# Fitting a minibinder to the strands of a Flavobacterium lipocalin-like protein

How do you grip a surface made largely of β-strands, where serines, threonines and glycines lie among aromatic rings and scattered charges? A binder has to cover the greasy parts while finding partners for the polar groups it buries. That is the problem posed by our target, a lipocalin-like domain-containing protein from Flavobacterium.

The target sequence: MKKQSILFLLTLIIGTVFTSCTKDISGPVDMNYLEGKWNFNKSTASSSGFTIPYSTDYLKNEDGCNKDYVEFITGGIVRFGDYKPNCVFEEKIGTWSQNGNSIIINVVGSNFNGTFDVASLSANELILKIDGTYGGKSGTLNLYFAK

Our starting minibinder, 94 residues long: DEEKEEKLEKLLENITAEDLKKAIEKSDLSPEKKAKREKQADELEALKEANPDKKDAVEFAMNLFLLEVLLGSIFSILSVPEEERKKYYLALIQ

In silico complex, binder last:
Amino acid sequence: MKKQSILFLLTLIIGTVFTSCTKDISGPVDMNYLEGKWNFNKSTASSSGFTIPYSTDYLKNEDGCNKDYVEFITGGIVRFGDYKPNCVFEEKIGTWSQNGNSIIINVVGSNFNGTFDVASLSANELILKIDGTYGGKSGTLNLYFAK
Amino acid sequence: DEEKEEKLEKLLENITAEDLKKAIEKSDLSPEKKAKREKQADELEALKEANPDKKDAVEFAMNLFLLEVLLGSIFSILSVPEEERKKYYLALIQ
């Protein structure tokens, strides 16, 4: 059986990334601020020491609608509010737990399972990031929220 | 098979706005959202062409964009292990 291209690409990209410093997007992290409703602001992508604008179709604010949000509730309940075109609203509900400065989210009724690193958390700012390799390029998706 | 894998490798090494637009065309997005995403694809390619020193960073964003369009949700990206994401890229090369 032929070796999978994914393993080859991951090995190549890992070697390349080790010679480049990605500037971390970070700030103070006080997990006592986590609970509450966070409005989505923007997303960016960081790789090879650069951060560039990036917009997702699924965590983005529709023009003329309320902002998408994530709400962390005492007792481990998370709500994700998504305003779609024509302001059609859908809320997905799941669970969250904390592991140090990481948040593990499992959304009920979907395939959503993920660990998000908290890059910044204060009274009015939350930045979540997800490291990964996509098509042989390594980097970070940064998600910015505000209260 | 080997031919599809070689095509995928070449696509991901030099991803273009045309590659992104192919995925957008196949998506369930509204015509208005498709137009916005196609404009974003053009902007990413223009950014890559204007900034050779940022090529890998822009291509990371383009590869992420492509996977998000193919999976239909950012949350779906989080649920797919990195080693299994290849099959979604292969769906583009039919």
């Amino acid at each position: 059986m032929k070796k999978q291209s994914i393993l080859f690409l991951l090995t190549l990209i890992i070697g390349t990334v080790f010679t480049s410093c990605t500037k971390d997007i970070s700030g103070p992290v006080d997990m006592n601020y986590l609970e509450g409703k966070w409005n989505f602001n923007k997303s960016t992508a960081s790789s090879s020491g650069f951060t560039i604008p990036y917009s997702t179709d699924y965590l983005k604010n529709e023009d003329g609608c309320n902002k998408d949000y994530v709400e962390f509730i005492t007792g481990g309940i998370v709500r994700f509010g998504d305003y779609k075109p024509n302001c059609v609203f859908e809320e997905k509900i799941g669970t969250w737990s904390q592991n140090g400065n990481s948040i593990i989210i499992n959304v009920v009724g979907s395939n959503f399972n993920g660990t998000f690193d908290v890059a910044s958390l204060s009274a009015n700012e939350l930045i979540l990031k997800i490291d990964g390799t996509y098509g042989g390029k390594s980097g970070t998706l940064n998600l910015y929220f505000a209260k | 098979d080997e031919e599809k894998e070689e095509k995928l490798e070449k696509l991901l090494e030099n991803i273009t706005a045309e590659d992104l637009k192919k995925a957008i065309e196949k998506s369930d997005l509204s015509p208005e959202k498709k137009a916005k995403r196609e404009k974003q694809a053009d902007e990413l390619e223009a950014l890559k062409e204007a900034n050779p020193d940022k090529k890998d960073a822009v291509e990371f964003a383009m590869n992420l964009f492509l996977l998000e369009v193919l999976l239909g949700s950012i949350f779906s990206i989080l649920s797919v292990p990195e080693e299994e994401r290849k099959k979604y890229y292969l769906a583009l090369i039919q």

Every structure and binding change here is a computer's prediction, not a laboratory observation.

The binder lays helix 4 across the strands, with helices 1, 3 and 5 contributing at the edges. In each round, a script makes swaps in the binder, and we compare the result with the reference, the best design so far.

## Round 1: K54->I, A61->S, Y89->D

With these three swaps, predicted affinity is about unchanged. The pose shifts, and I54 reaches target F18 and I52 as well as F50, which the lysine already touched. Position 61 moves from target I52 to Y54, and position 89 from target G135 to Y134. Gains and losses may cancel, and we keep the starting design.

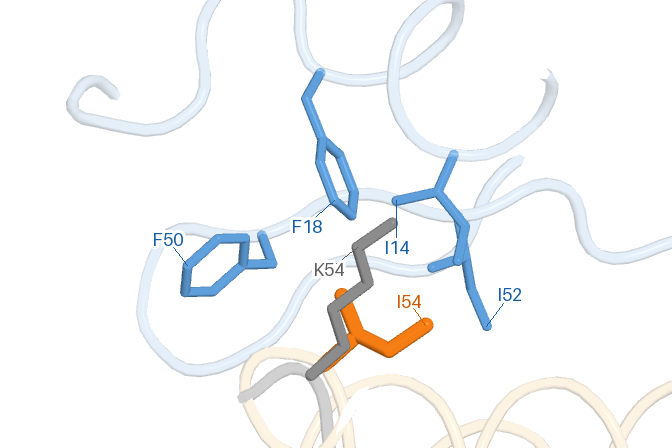
K54->I near target F18, F50 and I52, with the old side chain gray, the new one orange and target residues blue. The close-ups each come from a single predicted structure, whose polar contacts are dashed; a bond that most other predictions lack is treated as absent in the text.

## Round 2: D56->Y, S73->I, K86->S

This variant is predicted to bind far worse. It yields no reliable pose, so we can only reason from the old contacts. Binder D56 formed a salt bridge with target K137, which tyrosine cannot, while S73 and K86 made little contact. The lost charge is a plausible suspect, but it is not tested alone.

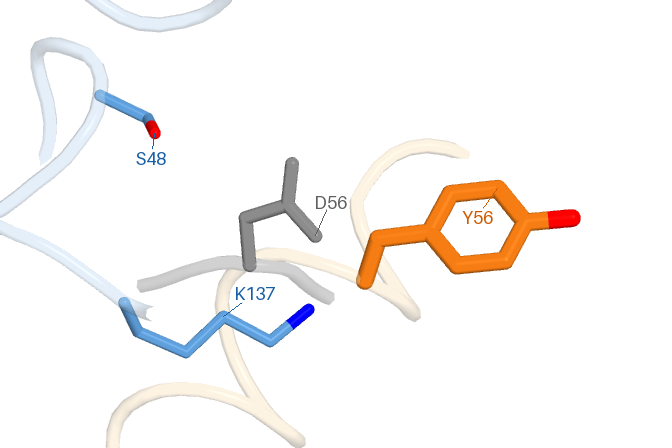
D56->Y beside target S48 and K137, with the variant overlaid on the earlier pose.

## Round 3: A61->Y, S73->E, E83->V

Computed binding goes down sharply. Binder Y61 touches target Y54 as well as I52, and E73 makes a backbone hydrogen bond to target Y58; position 83 stays uninvolved. But the pose shifts, and binder F65 no longer rests against target Y54. Perhaps a ring is too bulky for the alanine's place, though the other swaps could contribute.

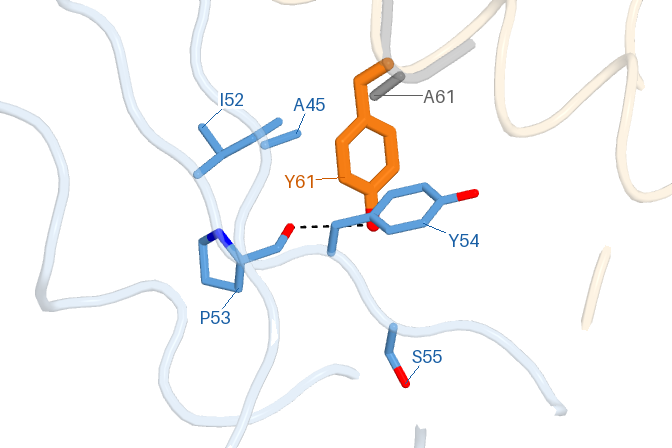
A61->Y among target I52, P53, Y54 and S55.

## Round 4: V58->F

The design ranks about level with the reference. In helix 4, phenylalanine leans on target I52 just as valine did, while binder L47 loses touch with that residue. The extra bulk seems to redistribute contact without improving it.

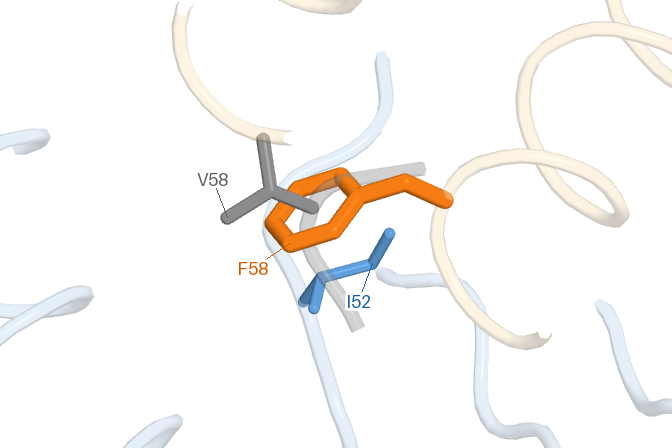
V58->F next to target I52.

## Round 5: E5->I

Predicted binding holds roughly steady. Neither side chain at this helix 1 position keeps a lasting contact with the target, so the added hydrophobic surface apparently has nothing to cover.

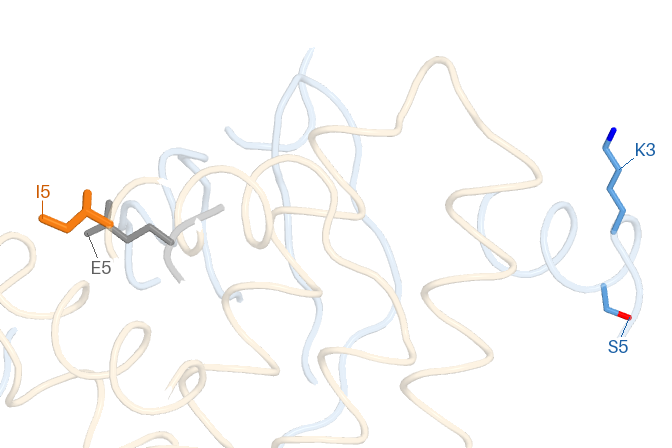
E5->I with target K3 and S5.

## Round 6: D53->E

Predicted affinity increases, and this becomes the reference. Both acids, in the loop before helix 4, merely graze target F50. Farther off, binder E68 trades a hydrogen bond to the backbone of target D57 for one to target T56. The local contacts do not explain the gain.

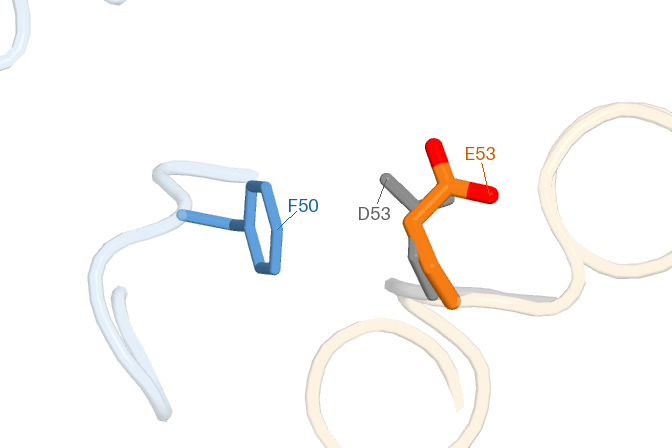
D53->E near target F50.

## Round 7: L47->F, R85->E

The pair is predicted to bind worse. In helix 3, F47 meets target I52 as leucine did. In helix 5, position 85 stays against target Y134, but its hydrogen bond moves from the backbone of target T133 to that of G135. Either the added bulk or the charge reversal could be responsible.

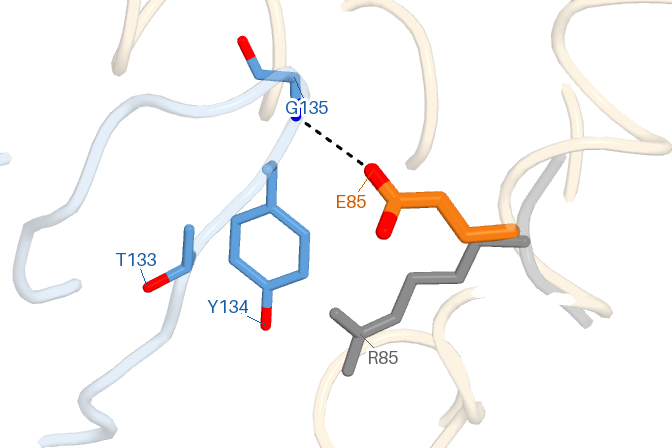
R85->E beside target T133, Y134 and G135.

## Round 8: S76->W

This swap ranks lower. The serine, in the loop after helix 4, hydrogen-bonded to target D82; tryptophan instead lies against target F112. Binder E68 also loses its bond to target T56. The new aromatic contact apparently fails to repay the polar ones.

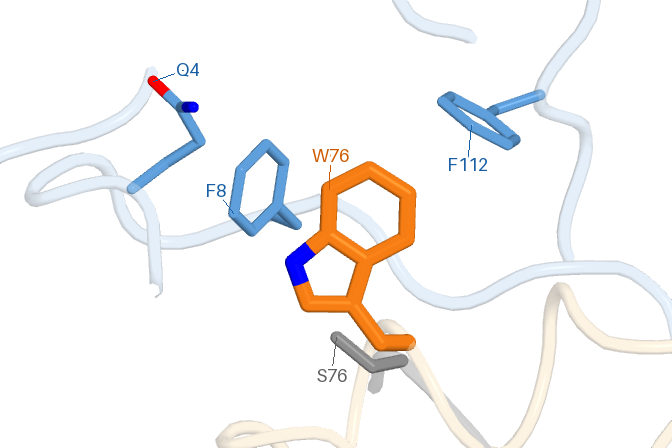
S76->W with target Q4, F8 and F112.

## Round 9: I74->P, F75->G

Computed binding goes up, and both swaps carry forward. Binder I74 touched target Y54 and L141, and F75 sat among target residues including F40, Y69, F80 and F145. Their replacements only brush target N111. The pose shifts, bringing binder S76 against target Y58.

So we have shed hydrophobic contact and still come out ahead. Proline restricts a backbone and glycine frees it, so together they may let this loop settle more comfortably.

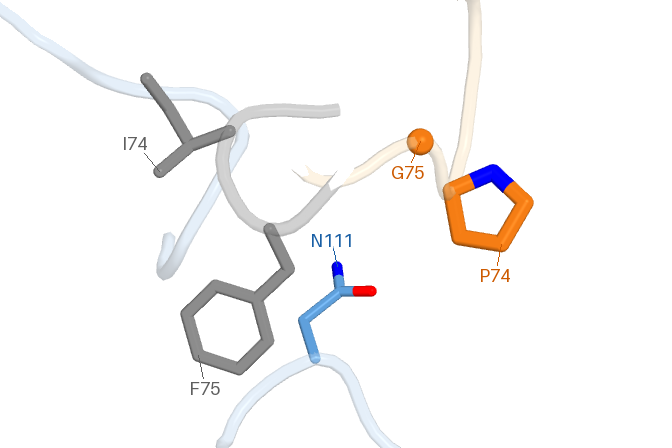
I74->P and F75->G near target N111.

## Round 10: E59->H, L64->Y, E68->Q

Predicted affinity decreases steeply. All three swaps lie in helix 4. H59 still touches target K137 but forms no salt bridge, and Y64 keeps target Y134 and L141 while losing Y54. Q68 gives up the glutamate's hydrogen bonds to target Y54, T56 and the backbone of D57 and Y58. The pose shifts too, and we cannot apportion the damage.

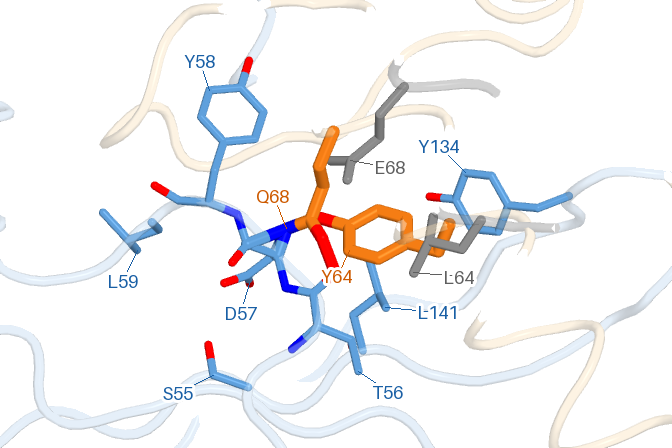
L64->Y and E68->Q with target T56, D57, Y58, Y134 and L141.

## Round 11: R37->K, L47->I, D56->E

This trio is predicted to bind better and becomes the reference. K37 preserves the salt bridge to target D57, E56 preserves the one to target K137, and position 47 moves from target I52 to P53. Elsewhere, binder E13 gains a backbone hydrogen bond to target K137, and binder Y89 reaches target G135. Keeping the chemistry while adjusting the shape may refine the fit, but the credit belongs to the group.

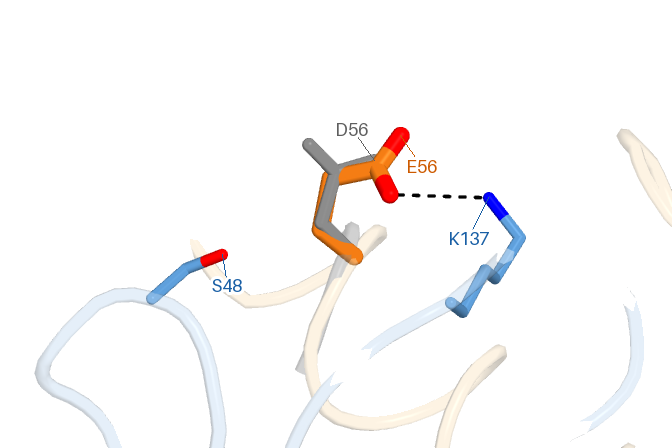
D56->E beside target S48 and K137.

## Round 12: L12->M

Computed binding hardly moves. Methionine in helix 1 covers target G135 as leucine did, suggesting that either nonpolar chain serves. Binder E13 and Y89 lose their newly gained contacts at no evident cost. We keep leucine.

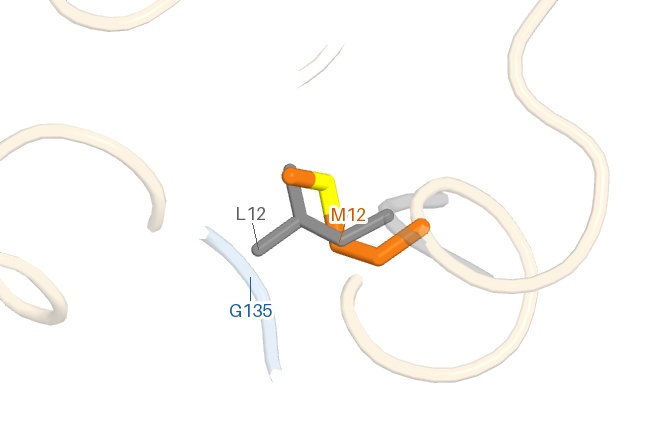
L12->M against target G135.

## Round 13: L12->M, E59->D, R85->Q

The variant ranks about the same as the reference, which stays. M12 again covers target G135. The shorter D59 touches target K137 without a salt bridge, so that bridge may be dispensable here. Q85 remains against target Y134 and hydrogen-bonds to the backbone of target G135 as well as T133.

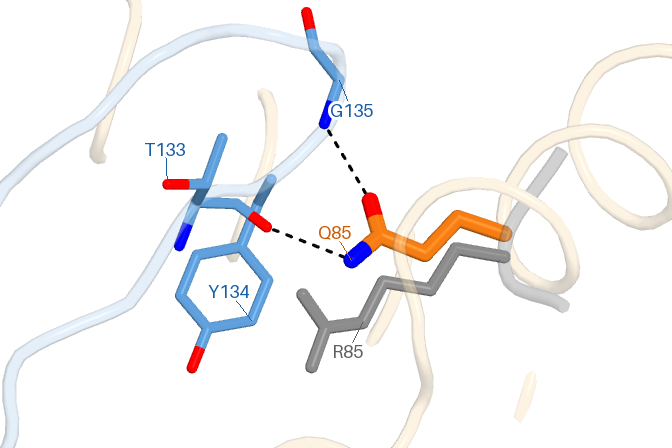
R85->Q with target T133, Y134 and G135.

## Round 14: K54->A, R85->Q

Predicted affinity stays about where it was, and neither swap is kept. Alanine still touches target F50, and glutamine retains arginine's contacts with target Y134 and the T133 backbone. Neither positive charge appears essential.

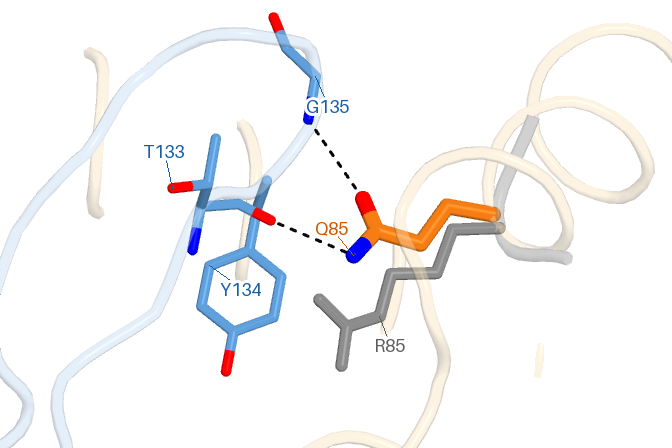
R85->Q near target T133, Y134 and G135.

## Round 15: Y89->D

The design ranks far lower. In helix 5, tyrosine lay against target Y134 and G135; aspartate keeps only Y134, adding a hydrogen bond to it. Binder F60 loses target Y134, and binder I47 loses target P53.

Recall that this same swap was part of the neutral first round, with different companions and a shifted pose. The ring's value therefore seems to depend on context; here it may help seat the wider interface.

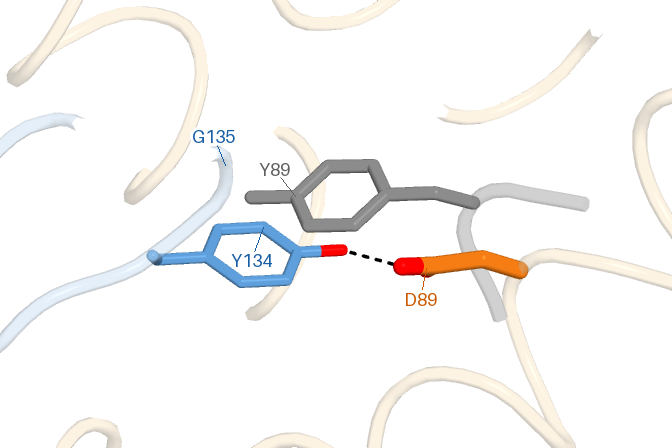
Y89->D beside target Y134 and G135.

## Round 16: F60->K, L64->Y

Computed binding goes down a long way. No dependable pose emerges. In the reference, binder F60 spans target A45, S47, Y134 and K137 through T140, while L64 nestles among target Y54, Y134 and L141. Lysine would put a charge into that patch, near target K137, and tyrosine may crowd it. Both variants carrying L64->Y fare much worse, but neither isolates it.

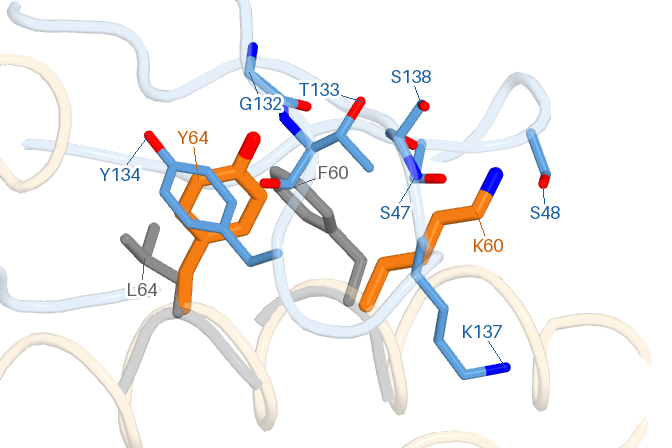
F60->K and L64->Y overlaid on the earlier pose, near target S47, Y134, K137 and S138.

## What this target asks of a binder

The best design is the reference from round 11, carrying R37->K, L47->I, D53->E, D56->E, I74->P and F75->G. It is predicted to bind far better than the start, with a confidently modelled interface.

Its sequence: DEEKEEKLEKLLENITAEDLKKAIEKSDLSPEKKAKKEKQADELEAIKEANPEKKEAVEFAMNLFLLEVLLGSPGSILSVPEEERKKYYLALIQ

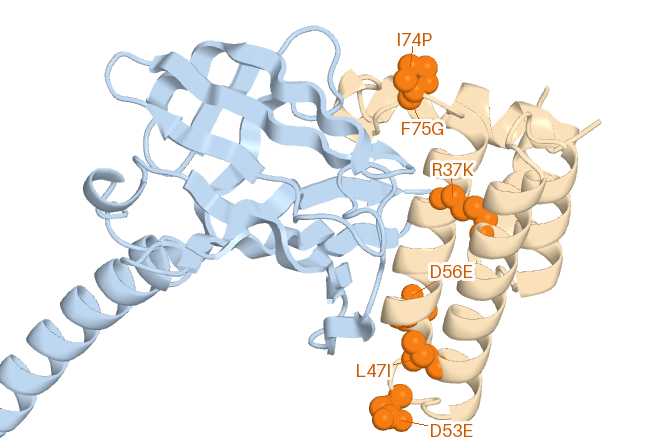
The final complex, with the target pale blue, the binder pale orange and the changed side chains as orange spheres.

The predictions favor a nonpolar centre on binder helix 4: an aromatic at 60 over the strands, a leucine at 64 between target Y54 and Y134, and a small residue at 61. In this design they also favor tyrosine at 89, against target Y134 and G135.

Around that centre, the best-ranked design has an acid at binder 56 facing target K137, a base at 37 facing target D57, and a hydrogen-bonding glutamate at 68. Much of this evidence comes from combined swaps. Glutamate at binder 53 and the proline–glycine pair at 74 and 75 are favored too, despite minimal contact.

Binder positions 5, 12, 54 and 58 tolerate the alternatives tried, and 85 accepts glutamine. The predictions argue against crowding or charging the centre, stripping its polar partners, or putting tryptophan at 76. On this surface, more hydrophobic contact does not by itself mean better predicted binding.